User: A phenylalanine on a target loop stands out at this site, alongside two tryptophans and many glutamates. The target is ribosomal protein S18-alanine N-acetyltransferase from Corynebacterium, and the design is a 64-residue minibinder.

Target: MSSSSVPSAAPSPATLRPLTAADVTRLEELEAQLFPGDSPWSAAAFAEELRSPWTYYVGAERDGALIGYAGLGYGFGEAEVHTIGVDPAYQGRGIGELLLSDILAEADRRQSTVFLEVRVDNDPAIGLYKKHGFVQLGVRKNYYQPSGADALTMRRDAVFDREKNGGKKGTLC

Starting design: EEELQGFNRRDRIAIRQLIRLARFLRRSENSEEEREEAEEQIAYARRRMTNGAAYDFALRLLEQ

This is the structural model for those sequences.
């Protein structure tokens, strides 16, 4: 280790940006690679998600190419991770954590409890979610079709600033 | 205890959204604006459903 005392600005190899309708074909490609057999979303499905007033979508870009994405749906103090994915060629470099942190910051601005589902055998994702405050709620057997895989359900409580808990629902900014 | 097996990812998301909205609408102190927004979100979630069984399941949840 040559300059071990120099903090590595372990740079994310990606820049975050909003997703737009121009991205939906690339999003479909990534979904097909990441969710074979688990009903990967089409370009039309992404277009619907991007038009919704109650979703928040972010992309990770490198060298002009979209290589990751995440989406959050929200309302009335609750939110759900709709999808999160990183191009397989770019996994293991902190891009998933960057995307997750961004959508969780949005959930926190909305004072929302966050829910998600993840395959029980996806240990790297489960570990990442636990690192970010998710706890297991339960297991749903044969949840993913047609694969038959089980799902782990998880919850992350809203930001713990309890002084602001007096009646705000997160619908007015 | 939710019966979500067999639905695709889009329909599961819509069903969960409908469950949250139904819980919200059962709370005692909602403004008219909040109720109107919740009804708009319900209509949107129903339009996204791709499967008649998912739609029928969601209708049963909303009636509870």
């Amino acid at each position: 280790m040559s300059s071990s005392s120099v903090p590595s600005a372990a740079p994310s190899p990606a820049t975050l940006r909003p997703l737009t309708a121009a991205d939906v074909t690339r999003l479909e490609e990534l979904e097909a690679q990441l969710f074979p057999g688990d009903s990967p979303w089409s370009a039309a499905a992404f277009a619907e998600e991007l038009r919704s007033p109650w979703t928040y979508y972010v992309g990770a870009e490198r060298d002009g190419a979209l290589i990751g994405y995440a989406g959050l749906g929200y309302g009335f103090g609750e939110a759900e991770v709709h999808t999160i994915g990183v191009d397989p060629a770019y996994q293991g470099r902190g891009i998933g954590e960057l995307l997750l942190s961004d959508i969780l910051a949005e959930a926190d601005r909305r004072q929302s409890t966050v829910f998600l589902e993840v395959r029980v055998d996806n240990d790297p994702a489960i570990g990442l979610y636990k690192k970010h405050g998710f706890v297991q709620l339960g297991v749903r057997k044969n949840y993913y079709q047609p694969s038959g895989a089980d799902a782990l359900t998880m919850r992350r409580d809203a930001v713990f600033d309890r002084e602001k808990n007096g009646g705000k629902k997160g619908t007015l900014c | 205890e939710e019966e979500l097996q067999g639905f695709n990812r889009r329909d599961r998301i819509a069903i969960r959204q409908l469950i949250r909205l139904a819980r919200f609408l059962r709370r005692s102190e909602n403004s008219e604006e909040e109720r109107e927004e919740a009804e708009e979100q319900i209509a949107y979630a129903r339009r996204r459903m791709t499967n008649g069984a998912a739609y029928d399941f969601a209708l049963r949840l909303l009636e509870q």

How does the binder sit?

Expert: All structures and outcomes here are computed, and none is measured. The binder's first helix lays arginines along the target's acidic residues, and its second crosses target W54. Both meet that phenylalanine, F76. Each trial changes the reference, the best design so far.

User: The first trial is R10Y+Q17H+L21F. R10 lies against target W41 and A45 and pairs with E48, Q17 has no steady partner, and L21 touches target F76. What happens?

Expert: Predicted binding is about unchanged. Y10 keeps target W41 and A45 without the salt bridge, H17 grazes H82, and F21 covers G75 as well as F76. The extra surface may offset lost charge pairs, including binder R23's with target E78.

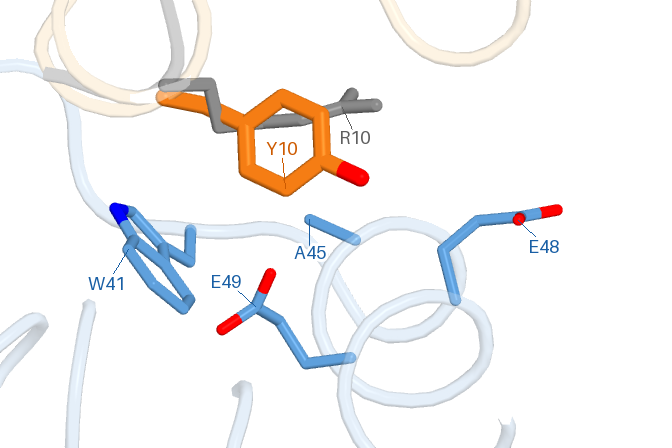
R10Y near target W41, A45, E48 and E49, with the old side chain gray, the new one orange and target residues blue. Only one of the repeated predictions is pictured each time, with dashes for its possible hydrogen bonds; the text follows the consensus of the predictions, so the two can differ.

User: What about R10Y+R16K+Q41E? R16 bridges target E80 and E117 and hydrogen-bonds to Y143, while binder Q41 rests on target W54.

Expert: Computed binding holds roughly level. K16 loses the hydrogen bond but keeps both salt bridges, so lysine seems an adequate substitute. Y10 and E41 stay against their target tryptophans.

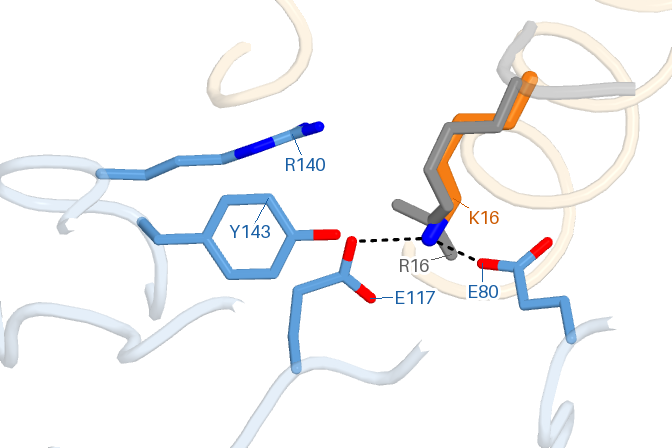
R16K with target E80, E117, R140 and Y143.

User: And R12I+R16I+R20I? R12 pairs with target E117 and hydrogen-bonds to Y143, R16 bridges E80 and E117, and R20 bridges E78 and E80.

Expert: This is a far poorer predicted binder, and it cannot be placed reliably on the target. Stripping so much positive charge probably leaves the glutamates without partners, though no single change can be blamed.

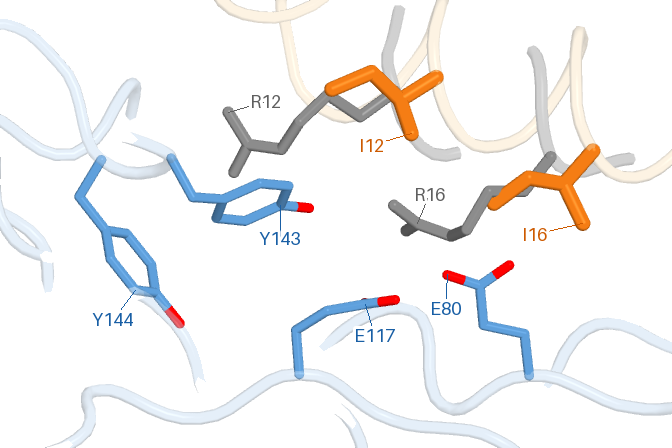
R16I and R12I with target E80, E117, Y143 and Y144.

User: Take L4F+R12K+R27I. L4 brushes target R140 and Y143, R12 engages E117 and Y143, and R27 skims F76.

Expert: The score hardly separates it from the reference. K12 gives up target E117 but lies along Y143 and hydrogen-bonds to its backbone, which may compensate. F4 stays peripheral, and I27 has no lasting contact.

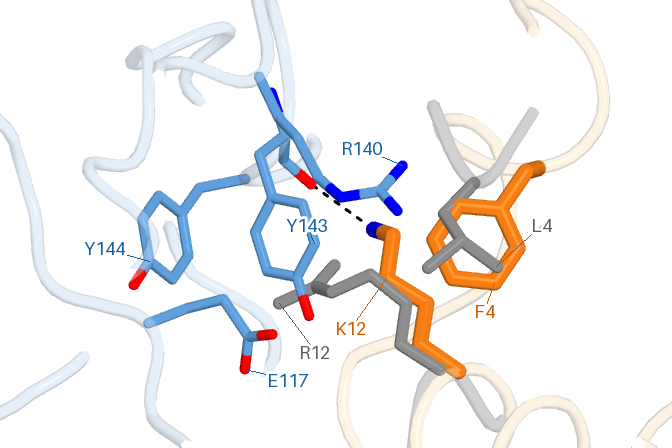
R12K and L4F with target E117, R140, Y143 and Y144.

User: How does N8D+F24M+Q41Y fare? N8 grazes target S39, F24 leans on F76, and binder Q41 on target W54.

Expert: Computed binding goes down. D8 still grazes target S39, M24 keeps F76, and Y41 spans W54 and F76, but binder A38 loses F76. Methionine may fit that ring less well than phenylalanine, or tyrosine may crowd it.

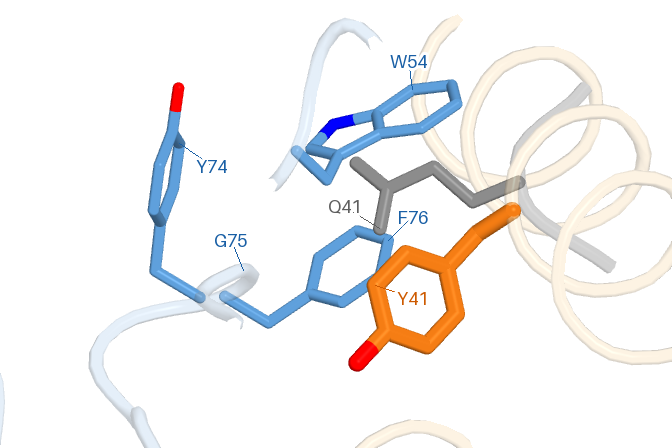
Q41Y with target W54, Y74, G75 and F76.

User: Consider R10H+R12V, replacing the arginines that pair with target E48 and E117.

Expert: The pair is predicted to weaken binding. H10 keeps target W41 and A45 and hydrogen-bonds to E49, while V12 retains only a nonpolar contact with Y143. Since position 10 has tolerated losing its charge, the missing polar group at 12 is the likelier cause.

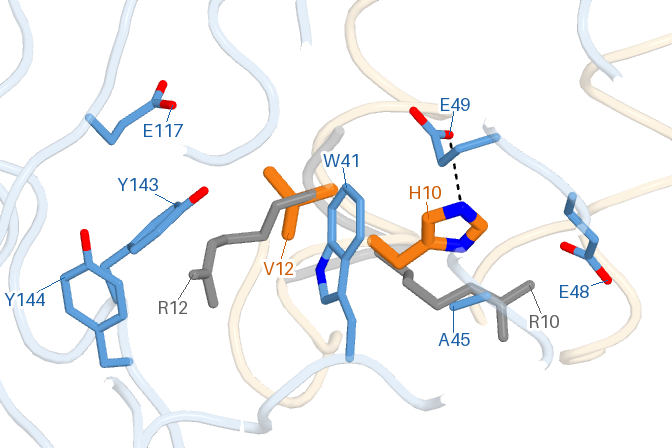
R10H and R12V with target W41, A45, E48, E49, E117, Y143 and Y144.

User: What does R20S+F24A+R27D do? R20 bridges target E78 and E80, F24 lies against F76, and R27 only skims it.

Expert: Predicted binding is reduced. S20 offers just a hydrogen bond to target E78, and A24 and D27 make no stable contact. Lost charge pairing and lost aromatic cover could both contribute.

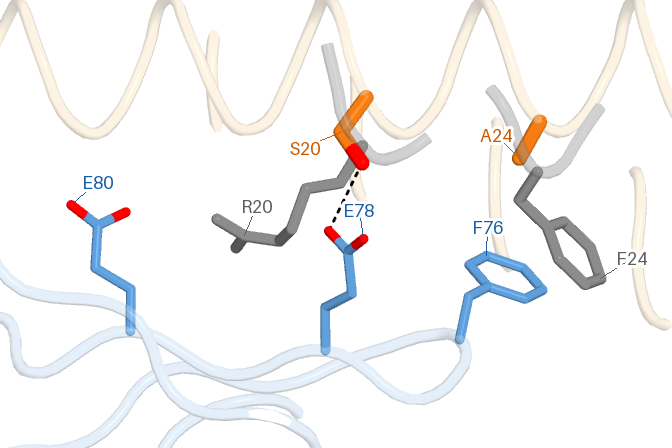
R20S and F24A with target F76, E78 and E80.

User: Then Q5D+R12A+R20E? Q5 lightly touches target K141, N142 and Y143, R12 engages E117 and Y143, and R20 bridges E78 and E80.

Expert: It is inferior by the score. D5 meets target K141, A12 keeps Y143 without the polar bonds, and E20 puts a negative charge beside E78. That repulsion plausibly compounds the lost salt bridges.

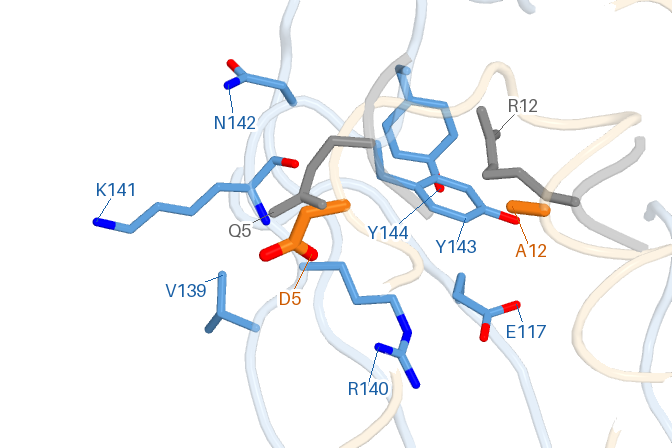
Q5D and R12A with target E117, V139, R140, K141, N142, Y143 and Y144.

User: How about E1M+R10Y+E34Q? E1 has no regular partner, R10 touches target W41, A45 and E48, and E34 rests on F76.

Expert: This is a better predicted binder and becomes the reference. Y10 lies across target W41, A45 and E49, M1 stays free, and Q34 only brushes F76. R10Y appeared earlier without a gain, so shedding two negative charges near an acidic target may be part of the explanation.

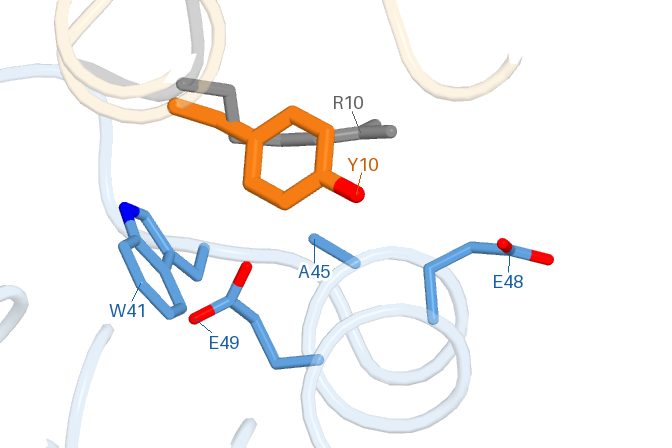
R10Y with target W41, A45, E48 and E49.

User: Next is R16P+L21F+E40S. R16 holds target E80, E117 and Y143, L21 touches F76, and E40 touches W54.

Expert: Predicted binding is essentially unchanged. P16 merely touches target E80, F21 covers G75 and F76, and S40 leaves W54. Proline usually strains a helix, but the binder shifts and its F7 forms backbone hydrogen bonds with target Y143 and Q145, perhaps making up for the lost salt bridges.

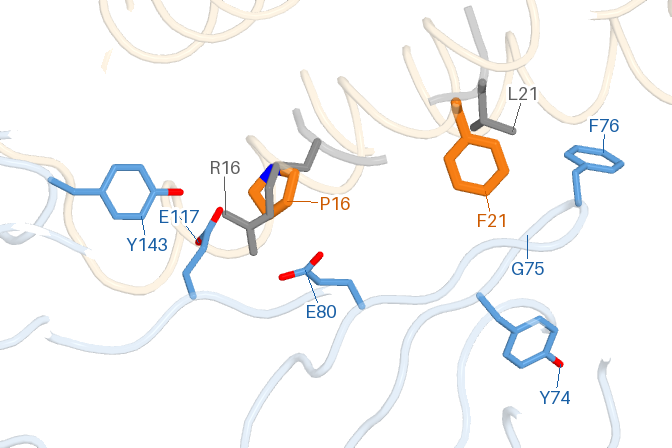
R16P and L21F with target Y74, G75, F76, E80, E117 and Y143.

User: What of E40L+Q41M+Y44F? All three old residues lie against target W54, and Y44 also touches S52 and hydrogen-bonds to the backbone of E48.

Expert: Computed binding stays about where it was. All three replacements keep target W54, M41 adds F76, and F44 keeps S52. The tyrosine hydroxyl looks dispensable, and a greasier face brings no evident benefit.

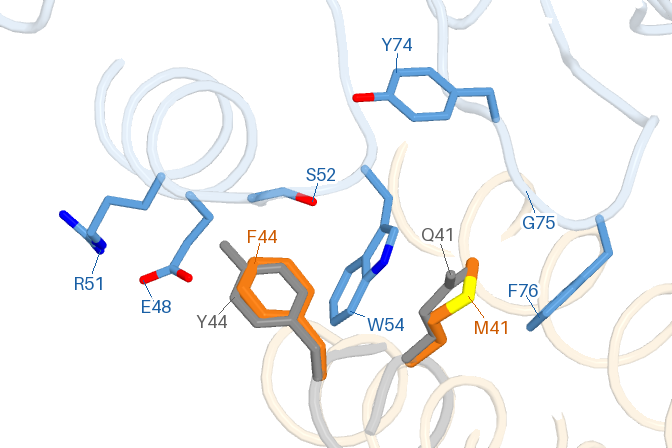
Y44F and Q41M with target E48, R51, S52, W54, Y74, G75 and F76.

User: And Q5R+E37Y? Q5 skims the target around N142 and Y143, while E37 hydrogen-bonds to W54 and touches F76.

Expert: It is a poorer predicted binder. R5 settles against target N142, and Y37 keeps the hydrogen bond while lying against both W54 and F76. These contacts do not explain the decline.

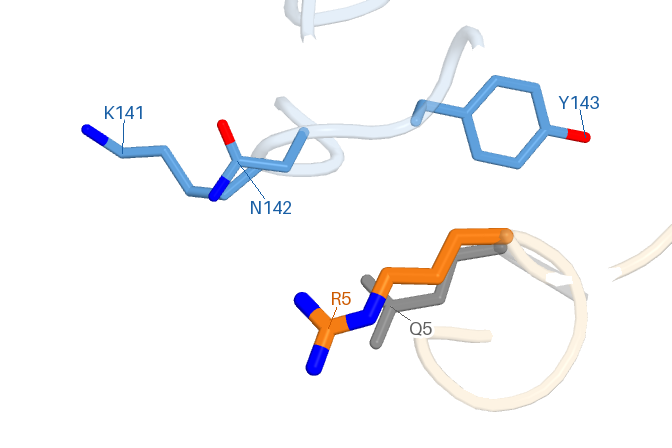
Q5R with target K141, N142 and Y143.

User: What happens with I13W+L21I+E40D? I13 sits against target W41 and H82, L21 against F76, and E40 against W54.

Expert: Computed binding goes down sharply. I21 and D40 keep their partners, while W13 adds target E80 and a hydrogen bond to the H82 backbone. The bulky ring may crowd a spot suited to isoleucine, although the contacts alone do not account for the drop.

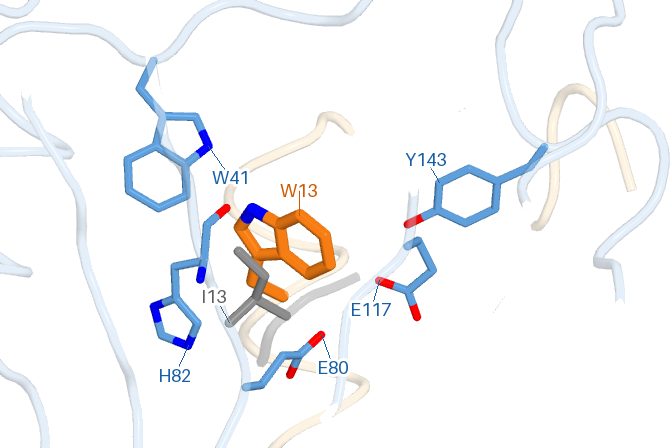
I13W with target W41, E80, H82, E117 and Y143.

User: Take E3G+L21F+Y44F. E3 has no steady contact, L21 touches target F76, and Y44 meets S52, W54 and the E48 backbone.

Expert: Predicted binding is improved, and this becomes the reference. G3 stays free, F21 covers target G75 and F76, and F44 rests on E48, S52 and W54. Binder Q41 also gains a hydrogen bond to the target's Y74 backbone. Both phenylalanines appeared in level trials, so the gain may come from their combination or from removing another glutamate.

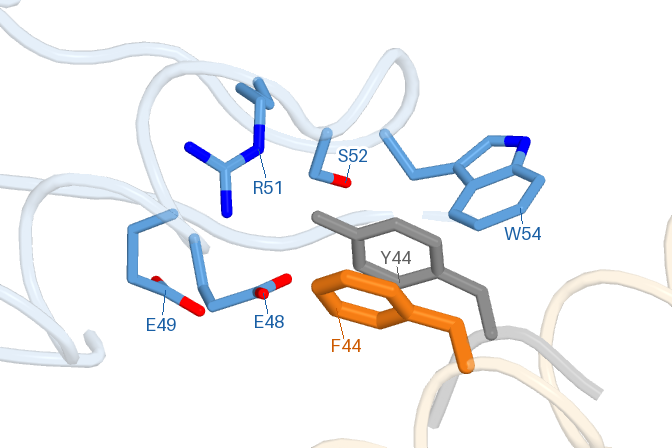
Y44F with target E48, E49, R51, S52 and W54.

User: How does N8S+R12K compare? N8 grazes target S39, and R12 now lies along Y143 and hydrogen-bonds to it, with no salt bridge.

Expert: It is superior by the score and is carried forward as the reference. S8 still grazes target S39, K12 lies along Y143 and bonds to its backbone, and binder R9 gains target Y144. With no salt bridge left to lose, lysine may now suit this loop better, though the serine could share the credit.

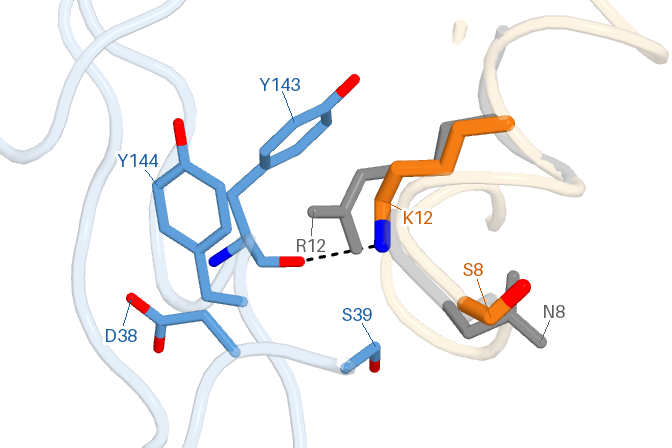
R12K and N8S with target D38, S39, Y143 and Y144.

User: And Q5E+Q17H? Q5 now rests on target Y143, and Q17 brushes W54.

Expert: These changes are predicted to weaken binding. E5 keeps target Y143, H17 has no steady partner, and binder Y10 gains a hydrogen bond to target E49. Q17H was tolerated in the first trial, so the added negative charge is the likelier cause.

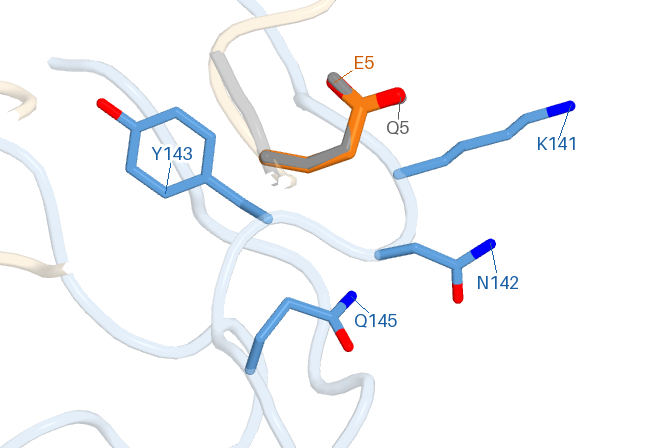
Q5E with target K141, N142, Y143 and Q145.

User: Which design comes out on top?

Expert: The one carrying E1M+E3G+N8S+R10Y+R12K+L21F+E34Q+Y44F. It is a far better predicted binder than the start, with a confidently modelled interface.

Final design: MEGLQGFSRYDKIAIRQLIRFARFLRRSENSEEQREEAEEQIAFARRRMTNGAAYDFALRLLEQ

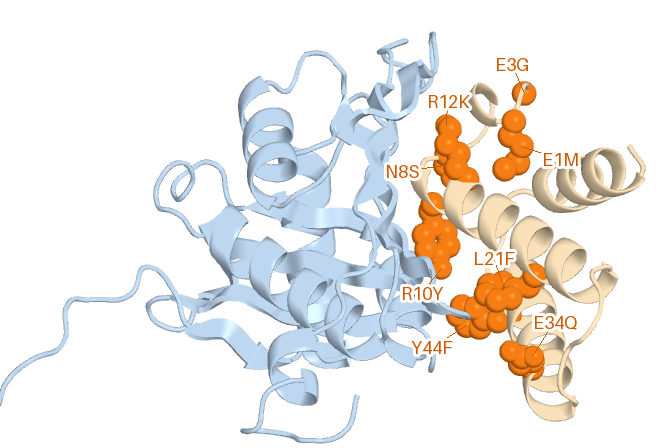
The final complex, with the target pale blue, the binder pale orange and side chains that differ from the start as orange spheres.

User: What does this target want from a binder?

Expert: The predictions favor positive side chains facing its glutamates. Binder R20 pairs with target E78, and every trial replacing it did worse. Binder R16 bridges target E80 and E117, where lysine also serves, and losing that charge was tolerated only with a shifted pose. Binder R9, R47 and R48 pair with target E31, E48 and E49, though none was varied. Position 12 appears to need lysine or arginine against target Y143.

They also favor nonpolar cover for the target's rings: binder Y10 and a compact I13 on W41, F21 and F24 on F76, and F44 on W54.

Since changes came in groups, the warnings are inferences. The predictions disfavor short nonpolar residues at 12, lost or reversed charge at 20, tryptophan at 13, a lost ring at 24, and charge of either sign at 5. Extra contacts alone are no guarantee of better predicted binding.